# Antibody variants against a bacteriocin immunity protein

A tyrosine projects from one helix of the bacteriocin immunity protein of *Companilactobacillus*, between a hydrophobic patch and more polar surface. The binder modelled against this site is an antibody Fv.

Target sequence: MGENLKTETFQIIDAMYNQLHNEKRDQQILNILLKAGAALNKNVPPQIVATKTVNGFSLYILTHSNEIFGSKISQEISELTRISRVAGYQWSSTGLGDLRIQFE

Starting design: VH: EVQLVQSGAEVKKPGSSVKVSCKASGYTSNILVVHWVRQAPGQGLEWIGEIVPLFNTINYNQKFKDRATLTVDKSTSTAYMELSSLRSEDTAVYYCARSDDDDDDIIIMAIWGQGTLVTVSS VL: DIQMTQSPSSVSASVGDRVTITCKASQGIYNQLAWYQQKPGKSPKLLIYAVGNLASGVPSRFSDSGSGTDFTLTISSLQPEDFATYFCQQDYTPPFTFGGGTKVEIK

Computed backbone of the complex, before any changes:
């Protein structure tokens, strides 16, 4: 069975968007997922999309102390963290370097 | 450069429906969000709703939920807003607006159509 | 729904004047506020988003400030082409509501 990382990543982003949209969460968190979906549609590597999405959620949590995500969102963030580290992406090929460092 | 071109002005009777079109020119892929906003004569701007084709979701202002229908035809890069059971207070200029596809940080109403005047009179 | 209260409703000023427009949200919206310019017979044009971010092609005489509930738009030196109505809009949570507008008239 071949792995389609782009499809897997999009399915996670879509599930997160629909859940948070139905919970009527603020537009800033929904915009992170909109940007992620658009990037996948433009063929940005799924590892980069996953990294930026996890980093965006982390920053949102730090700046919105009253926002609590449920266990399903936490699980999906964990899956995106796994995807961000899947082999087959060279960190220097985009000129971005290690994206995890850019947020620290 | 992306432009939004809307359908022409319409005169409607109370109780009828109107369907306004909004066509993107230039860049036709990656429609993120299309918003619909109206402006009644002498009044401010009122958000009707948004459609997000990528995630197949629509979000309506509760005021319009039972009368407004938002759709997108991806093959023609055209968004539509239909408003039913028209009343005289629905007389307004109707705008489409969308995110800027070239700036990932601008997801709000960056690009606006020229507006469509809908007049509802008996 | 978040109500956006804009003041003043109108202002008359001379070219070169500093003009300040205020916008107050009925609840905290962080920095998720946009400003639009609308000239007669035209659609709105985005000026500033997310406090401090000028849209492409917007002159540097336009700036804004604020967070939470209280926001201001400033035109540092009014020009003849700045005759227009200005609207604020919260983009924090749907429905995305607008202020009532401020008409700026050049003497």
């Amino acid at each position: 069975m071949g792995e389609n990382l782009k499809t897997e990543t999009f399915q996670i982003i879509d599930a997160m968007y629909n859940q948070l949209h139905n919970e009527k969460r603020d537009q800033q968190i929904l915009n992170i997922l909109l940007k992620a979906g658009a990037a996948l549609n433009k063929n940005v590597p799924p590892q980069i999309v996953a990294t930026k999405t996890v980093n965006g959620f982390s920053l949102y949590i730090l700046t919105h102390s009253n926002e609590i995500f449920g266990s399903k969102i936490s699980q999906e963030i964990s899956e995106l963290t796994r995807i961000s580290r899947v082999a087959g992406y060279q960190w220097s090929s985009t000129g971005l370097g290690d994206l995890r460092i850019q947020f620290e | 450069e992306v432009q939004l071109v809307q359908s022409g002005a319409e005169v409607k009777k109370p109780g009828s429906s109107v369907k306004v079109s909004c066509k993107a020119s230039g860049y036709t892929s990656n429609i993120l969000v299309v918003h619909w906003v109206r402006q009644a004569p002498g009044q401010g701007l009122e958000w009707i709703g948004e459609i997000v084709p990528l995630f197949n979701t629509i979000n309506y202002n509760q005021k319009f939920k039972d009368r407004a229908t938002l759709t997108v035809d991806k093959s023609t890069s055209t968004a539509y807003m239909e408003l039913s059971s028209l009343r005289s207070e629905d007389t307004a200029v109707y705008y489409c607006a969308r995110s800027d596809d070239d700036d990932d940080d601008i997801i709000i109403m960056a690009i606006w159509g020229q507006g469509t005047l809908v007049t509802v009179s008996s | 729904d978040i109500q956006m209260t804009q003041s003043p409703s109108s202002v008359s000023a001379s070219v070169g004047d500093r003009v300040t427009i205020t916008c107050k949200a009925s609840q905290g919206i962080y920095n998720q506020l946009a400003w639009y310019q609308q000239k007669p017979g035209k659609s709105p044009k985005l000026l500033i988003y997310a406090v401090g971010n000028l849209a492409s092609g917007v002159p540097s005489r336009f700036s804004d400030s604020g967070s939470g509930t209280d926001f201001t738009l400033t035109i540092s030196s009014l020009q003849p082409e700045d005759f227009a109505t200005y609207f604020c809009q919260q983009d924090y949570t749907p429905p995305f509501t607008f202020g009532g507008g401020t008409k700026v008239e050049i003497k």

Every structure and every verdict on binding here comes from computation, not measurement. Binder residues are marked HC (heavy chain) or LC (light chain), and unmarked residues are the target's. Numbering runs sequentially along each chain.

Initially, CDR-H2 covers the patch around Phe10, Tyr17 and Leu34, CDR-H3 reaches Lys35 and Lys42, and the light chain meets Asp26 and Gln27. Each trial mutates the parent, meaning the best design so far.

## Trial 1: HC Thr57→Phe/Asp105→Pro

Would this variant be predicted to bind less well than the parent?

Result: Yes, far less well. In the parent, HC Thr57 of CDR-H2 rests on Tyr17, and HC Asp105 of CDR-H3 grazes Lys35. The variant cannot be placed reliably. Phenylalanine may crowd Tyr17, or proline may distort its loop, but the effects cannot be separated.

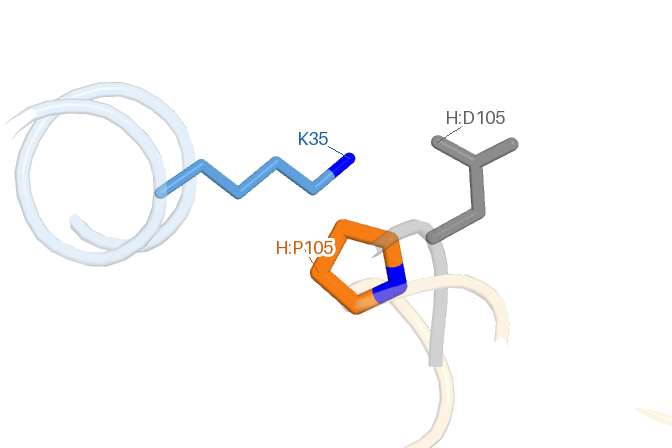
HC Asp105→Pro is overlaid on the parent's pose near Lys35, with the old side chain gray, the new one orange and the target blue. Only one of the repeated predictions is pictured each time, with dashes for its possible hydrogen bonds; some don't hold up in repeat predictions, and the text doesn't count them.

## Trial 2: HC Thr57→Asn

Does this mutation help predicted binding, hurt it, or leave it alone?

Result: It is neutral, and the parent stays. HC Asn57 keeps the Tyr17 contact, reaches His21 and hydrogen-bonds to Asn18. The new bond may only repay the cost of stripping water from polar groups.

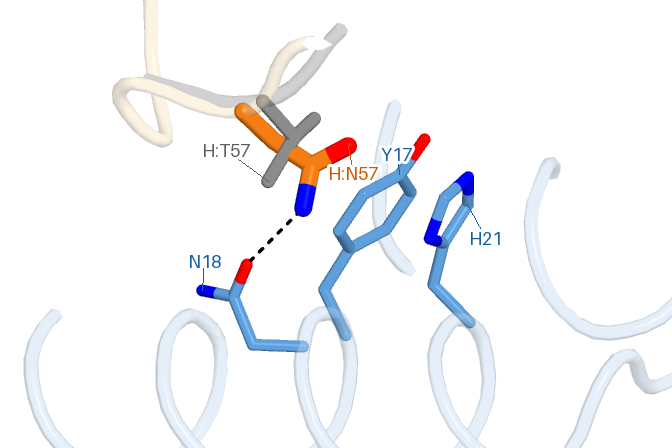
HC Thr57→Asn appears with Tyr17, Asn18 and His21.

## Trial 3: HC Leu32→Ala/Val52→Leu

Is this pair positive, negative or null for predicted affinity?

Result: Most likely negative, and strongly so. Beforehand, HC Leu32 of CDR-H1 lies against Ala38, while HC Val52 of CDR-H2 brushes Tyr17 and Leu34. Afterwards, no dependable binding mode emerges. Lost packing at the first position or added bulk at the second could be responsible.

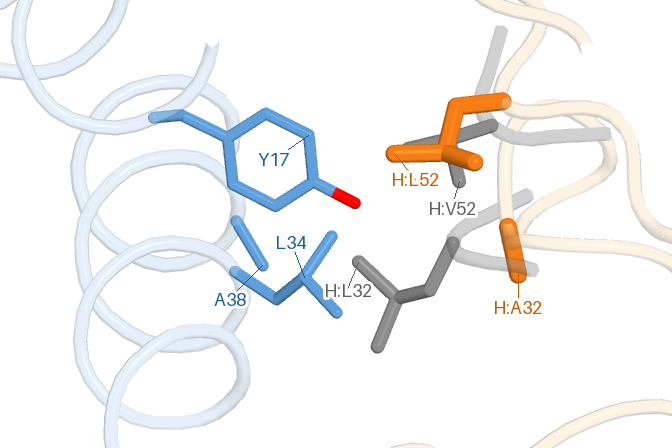
HC Leu32→Ala/Val52→Leu is overlaid on the parent's pose beside Tyr17, Leu34 and Ala38.

## Trial 4: HC Thr57→Ala/LC Pro94→Tyr

What do these mutations do to the strength of the modelled complex?

Result: They weaken it greatly. The parent's HC Thr57 contacts Tyr17, and LC Pro94 of CDR-L3 just reaches Gln27. The variant's placement is uncertain. Replacing a rigid proline with a large aromatic residue may reshape the loop, though neither mutation is tested alone.

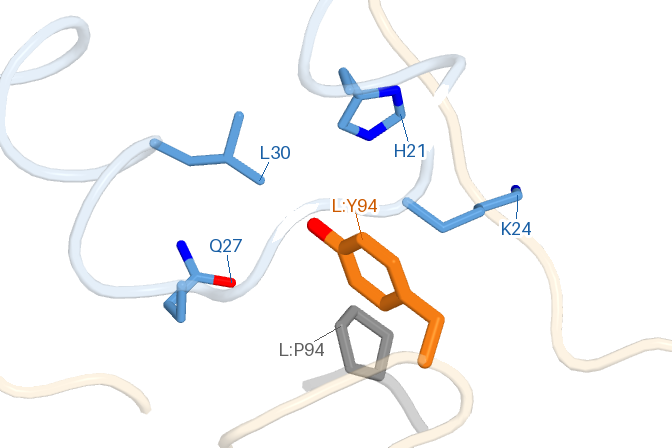
LC Pro94→Tyr appears with His21, Lys24, Gln27 and Leu30.

## Trial 5: HC Leu54→Gly/Asp104→Ser

Is this variant expected to bind less well than the parent?

Result: Yes, much less well. HC Leu54 of CDR-H2 covers Phe10 and Gly37 in the parent, and HC Asp104 of CDR-H3 makes a backbone hydrogen bond with Lys35 and a salt bridge with Lys42. The variant has no trustworthy pose. Losing either the hydrophobic side chain or the charge could explain this.

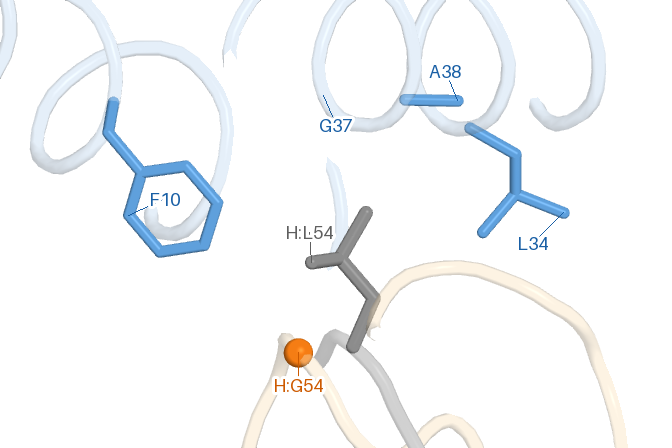
HC Leu54→Gly appears with Phe10, Leu34, Gly37 and Ala38.

## Trial 6: HC Phe55→Arg

Is this mutation predicted to help, hurt or be neutral?

Result: It hurts badly. HC Phe55 of CDR-H2 nestles among Phe10, Ile13, Asp14, Tyr17, Leu33 and Leu34. With arginine, the model finds no convincing fit. This largely nonpolar pocket probably suits an aromatic ring far better than a buried charge, despite the nearby Asp14.

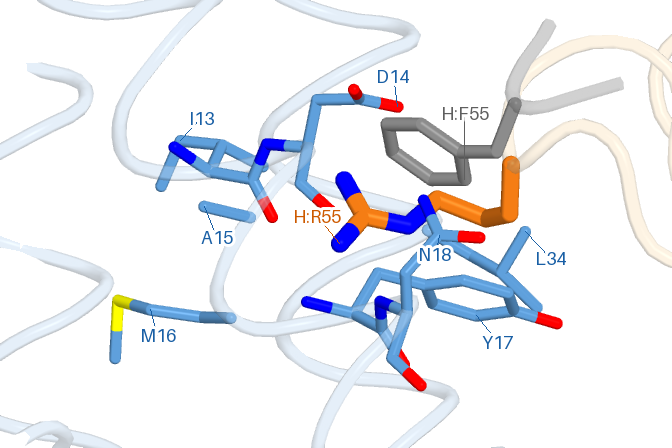
HC Phe55→Arg is overlaid on the parent's pose among Ile13, Asp14, Tyr17, Asn18 and Leu34.

## Trial 7: HC Leu54→Tyr/Ile58→Tyr

Is this pair positive, negative or null for computed affinity?

Result: Sharply negative, most likely. In the parent's CDR-H2, HC Leu54 sits on Phe10 and Gly37, whereas HC Ile58 only skims His21. The double tyrosine variant has no reliable placement. Either ring could be too bulky.

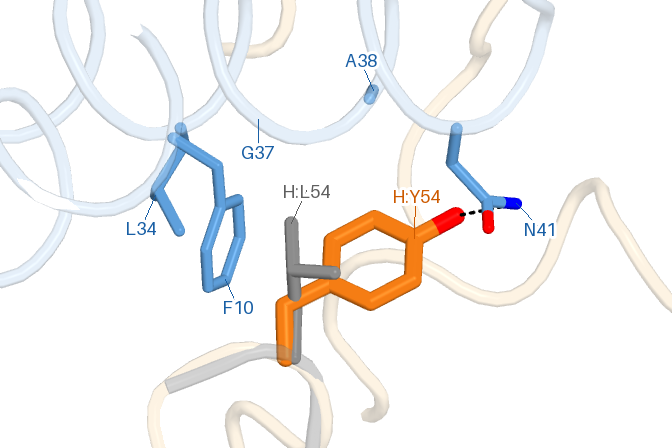
HC Leu54→Tyr appears with Phe10, Leu34, Gly37, Ala38 and Asn41.

## Trial 8: HC Leu54→Tyr

What does this mutation alone do to the complex's predicted strength?

Result: It weakens it greatly, so it could account for the previous outcome. HC Tyr54 keeps Gly37 but trades Phe10 for Asn41, and HC Asp101 loses its backbone hydrogen bond with Lys42. The rigid ring apparently cannot fit against Phe10 as leucine does.

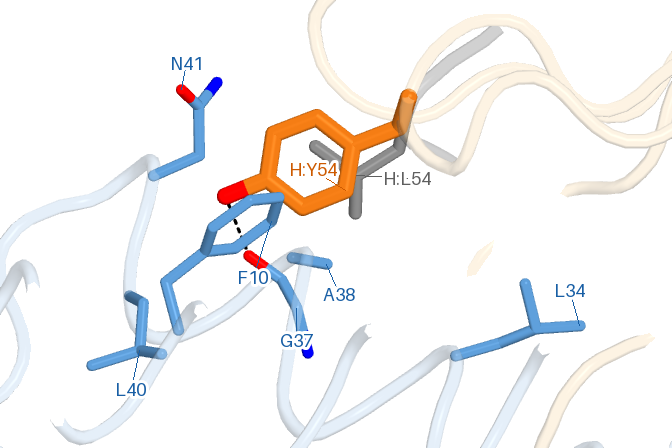
HC Leu54→Tyr appears with Phe10, Gly37, Leu40 and Asn41.

## Trial 9: HC Ile31→Asp

Would this variant be predicted to bind less well than the parent?

Result: No, it is predicted to bind better, and it becomes the parent. Neither residue at this CDR-H1 position touches the target steadily. Elsewhere, HC Asn59 gains contact with His21, HC Ile106 replaces HC Ile107 against Asn31, and the bond from HC Asp101 to Lys42 disappears. These shifts also occur in trial 8, so the contacts do not explain the gain.

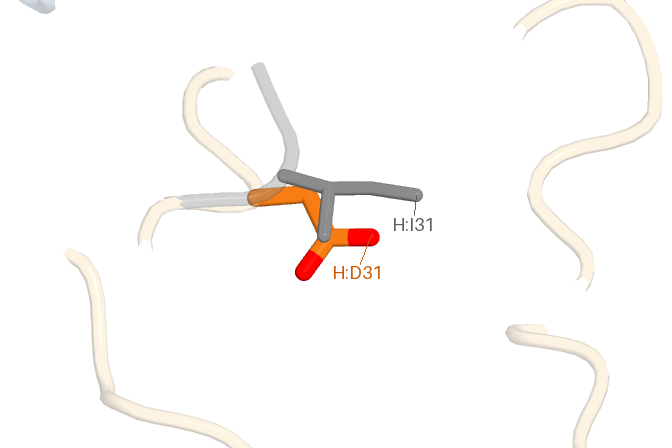
HC Ile31→Asp appears with no target residue close enough to draw.

## Trial 10: HC Leu32→Arg/Leu54→Met

Does this pair help, hurt or make no difference in the model?

Result: It makes little difference and is not kept. HC Leu32, now only brushing Leu34 and Ala38, becomes a positive charge near Lys42, itself positive. HC Met54 retains Phe10 and Gly37 while exchanging Leu34 for Ala38. Flexible, nonpolar methionine plausibly stands in for leucine, although opposing effects could be cancelling.

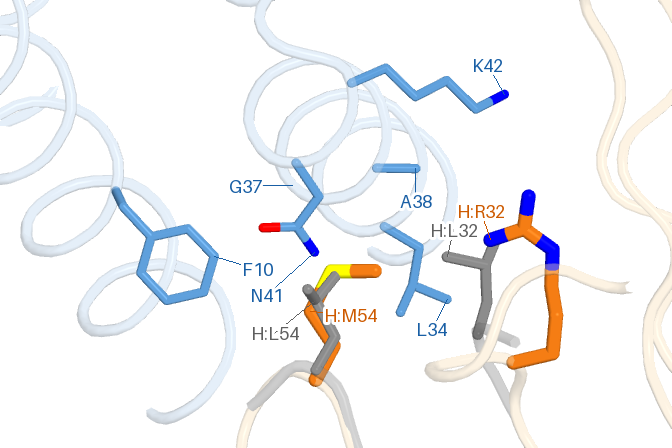
HC Leu32→Arg/Leu54→Met appears with Phe10, Leu34, Gly37, Ala38 and Lys42.

## Trial 11: LC Tyr92→Lys

Is this mutation positive, negative or null for predicted affinity?

Result: Positive, most likely, and it is carried forward. In CDR-L3, LC Lys92 preserves the tyrosine's packing against Asp26 and its backbone-to-backbone hydrogen bond with Gln27. It also forms a salt bridge with Asp26. Adding a complementary charge while keeping those contacts is the probable advantage, even though HC Val52 slips off Tyr17.

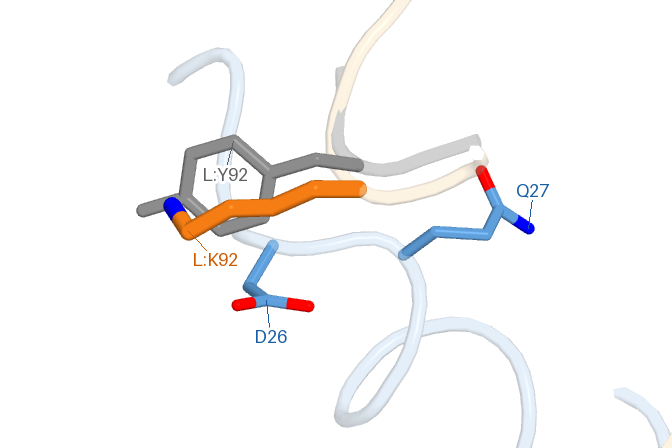
LC Tyr92→Lys appears with Asp26 and Gln27.

## Trial 12: HC Ile58→Leu

What does this mutation do to the strength of the modelled complex?

Result: Nothing notable, so the parent stays. Both isomers merely graze His21, which suggests that their branching matters little. HC Val52 regains Tyr17 without evident benefit.

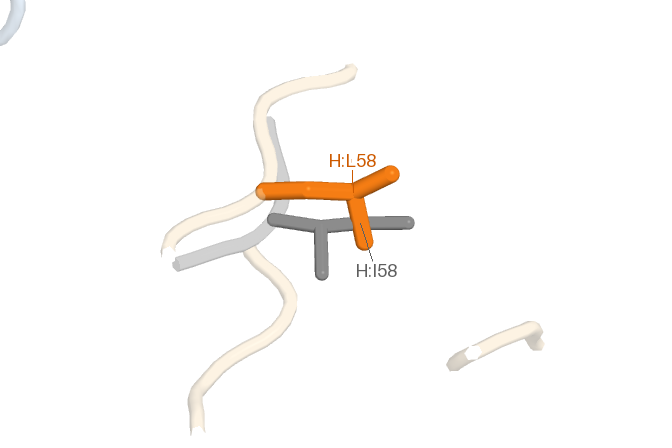
HC Ile58→Leu appears with no target residue in drawing range.

## Trial 13: HC Asp103→Glu

Is this variant expected to bind less well than the parent?

Result: No, about as well, and it is set aside. Either acid at this CDR-H3 position makes a backbone hydrogen bond with Lys35. With charge and bond preserved, the extra length seems unimportant.

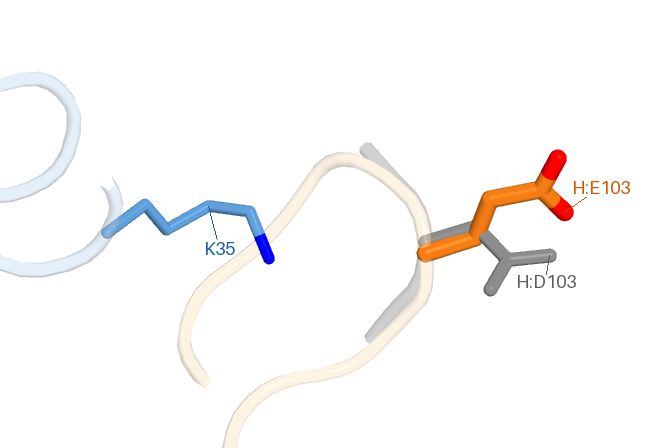
HC Asp103→Glu appears with Lys35.

## Trial 14: HC Thr57→Ala/Ser99→Pro

Is this pair predicted to help, hurt or be neutral?

Result: It helps, and both mutations enter the parent. HC Ala57 lies against His21 as well as Tyr17, while HC position 99 in CDR-H3 has no steady target contact before or after. HC Glu50 gains a hydrogen bond to His21, HC Phe55 gains a backbone hydrogen bond with Asn18, and HC Val52 meets Tyr17. Contacts from HC Val33 to Leu34 and HC Asp103 to Lys35 are lost.

Alanine may let CDR-H2 settle closer, and proline may stiffen CDR-H3, but neither earns sole credit. Alanine's presence here does shift suspicion in trial 4 toward LC Pro94→Tyr.

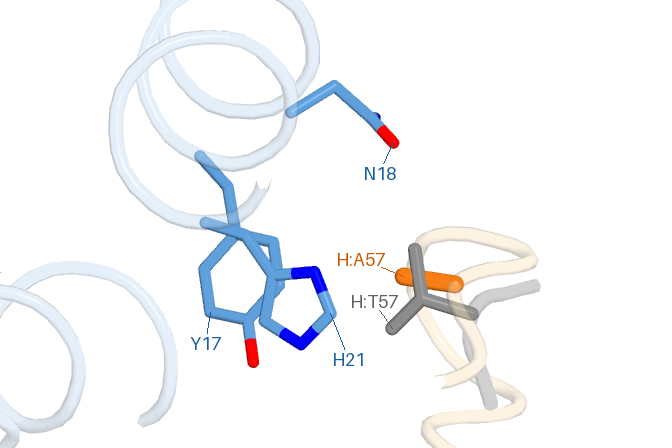
HC Thr57→Ala appears with Tyr17, Asn18 and His21.

## Trial 15: HC Ile58→Leu

On this parent, is the mutation positive, negative or null for computed affinity?

Result: Null, most likely, and it is not kept. Even beside HC Ala57, either side chain makes only glancing contact with His21.

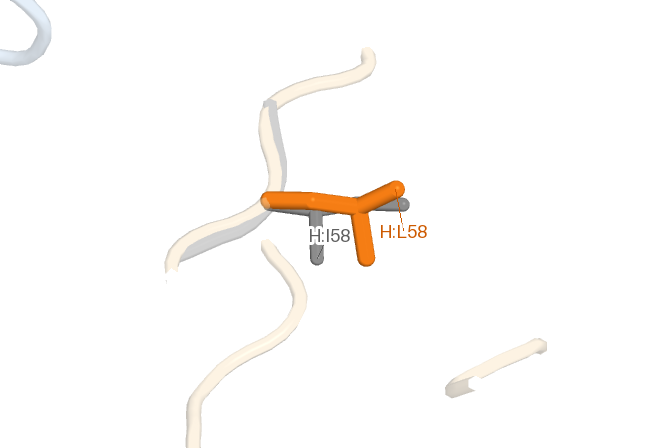
HC Ile58→Leu appears without any target residue near enough to show.

## Trial 16: HC Val52→Asn

What does this mutation do to the complex's predicted strength?

Result: It weakens it greatly, and the parent stays. HC Asn52 hydrogen-bonds to Tyr17 where valine packs against it. HC Ala57 also loses Tyr17, and the bonds from HC Glu50 to His21 and HC Phe55 to Asn18 vanish. The compact nonpolar valine probably helps seat the whole loop.

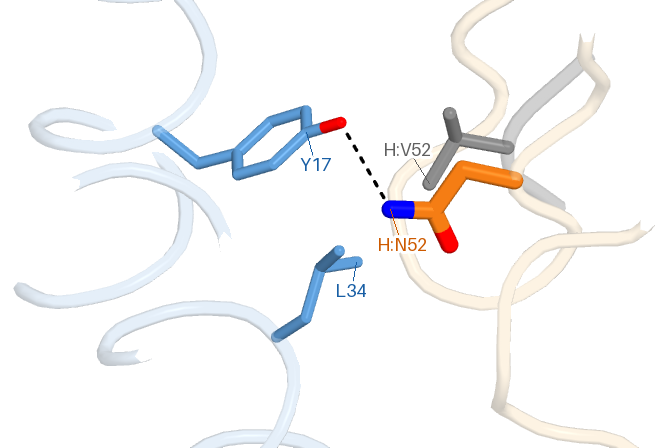
HC Val52→Asn appears with Tyr17 and Leu34.

## What this target wants

The best design comes from trial 14 and carries HC Ile31→Asp/Thr57→Ala/Ser99→Pro with LC Tyr92→Lys. It is predicted to bind far better than the start, with a confidently modelled interface.

Final design: VH: EVQLVQSGAEVKKPGSSVKVSCKASGYTSNDLVVHWVRQAPGQGLEWIGEIVPLFNAINYNQKFKDRATLTVDKSTSTAYMELSSLRSEDTAVYYCARPDDDDDDIIIMAIWGQGTLVTVSS VL: DIQMTQSPSSVSASVGDRVTITCKASQGIYNQLAWYQQKPGKSPKLLIYAVGNLASGVPSRFSDSGSGTDFTLTISSLQPEDFATYFCQQDKTPPFTFGGGTKVEIK

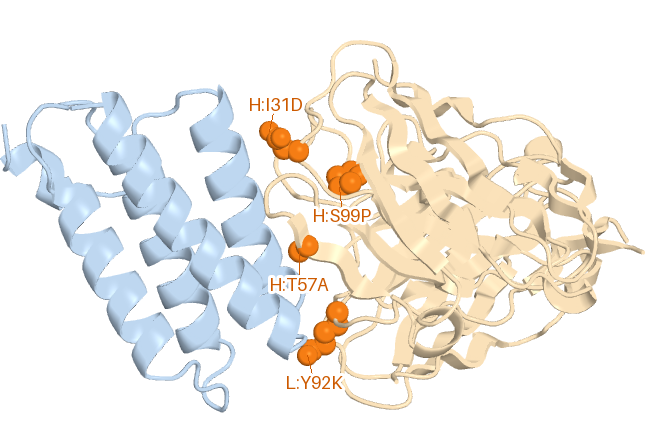
The final complex shows the target in pale blue, the binder in pale orange and the mutated side chains as orange spheres.

The predictions favor a snug, nonpolar CDR-H2: aromatic HC Phe55 in the pocket, leucine or perhaps methionine at HC 54 against Phe10, and compact HC Val52 on Tyr17. Small residues suit HC 57 beside Tyr17 and His21. At the polar end, they favor a positive charge at LC 92 facing Asp26. HC Ile106 adds packing on Asn31, Leu34 and Lys35, as do HC Ile108 and LC Phe96 on Gln27. HC Asp31 is favored without direct contact, and HC Pro99 is supported only together with HC Ala57.

The predictions argue against arginine at HC 55, tyrosine at HC 54, asparagine at HC 52 and, less certainly, tyrosine at LC 94. Around Tyr17, they favor preserving packing over trading it for a hydrogen bond.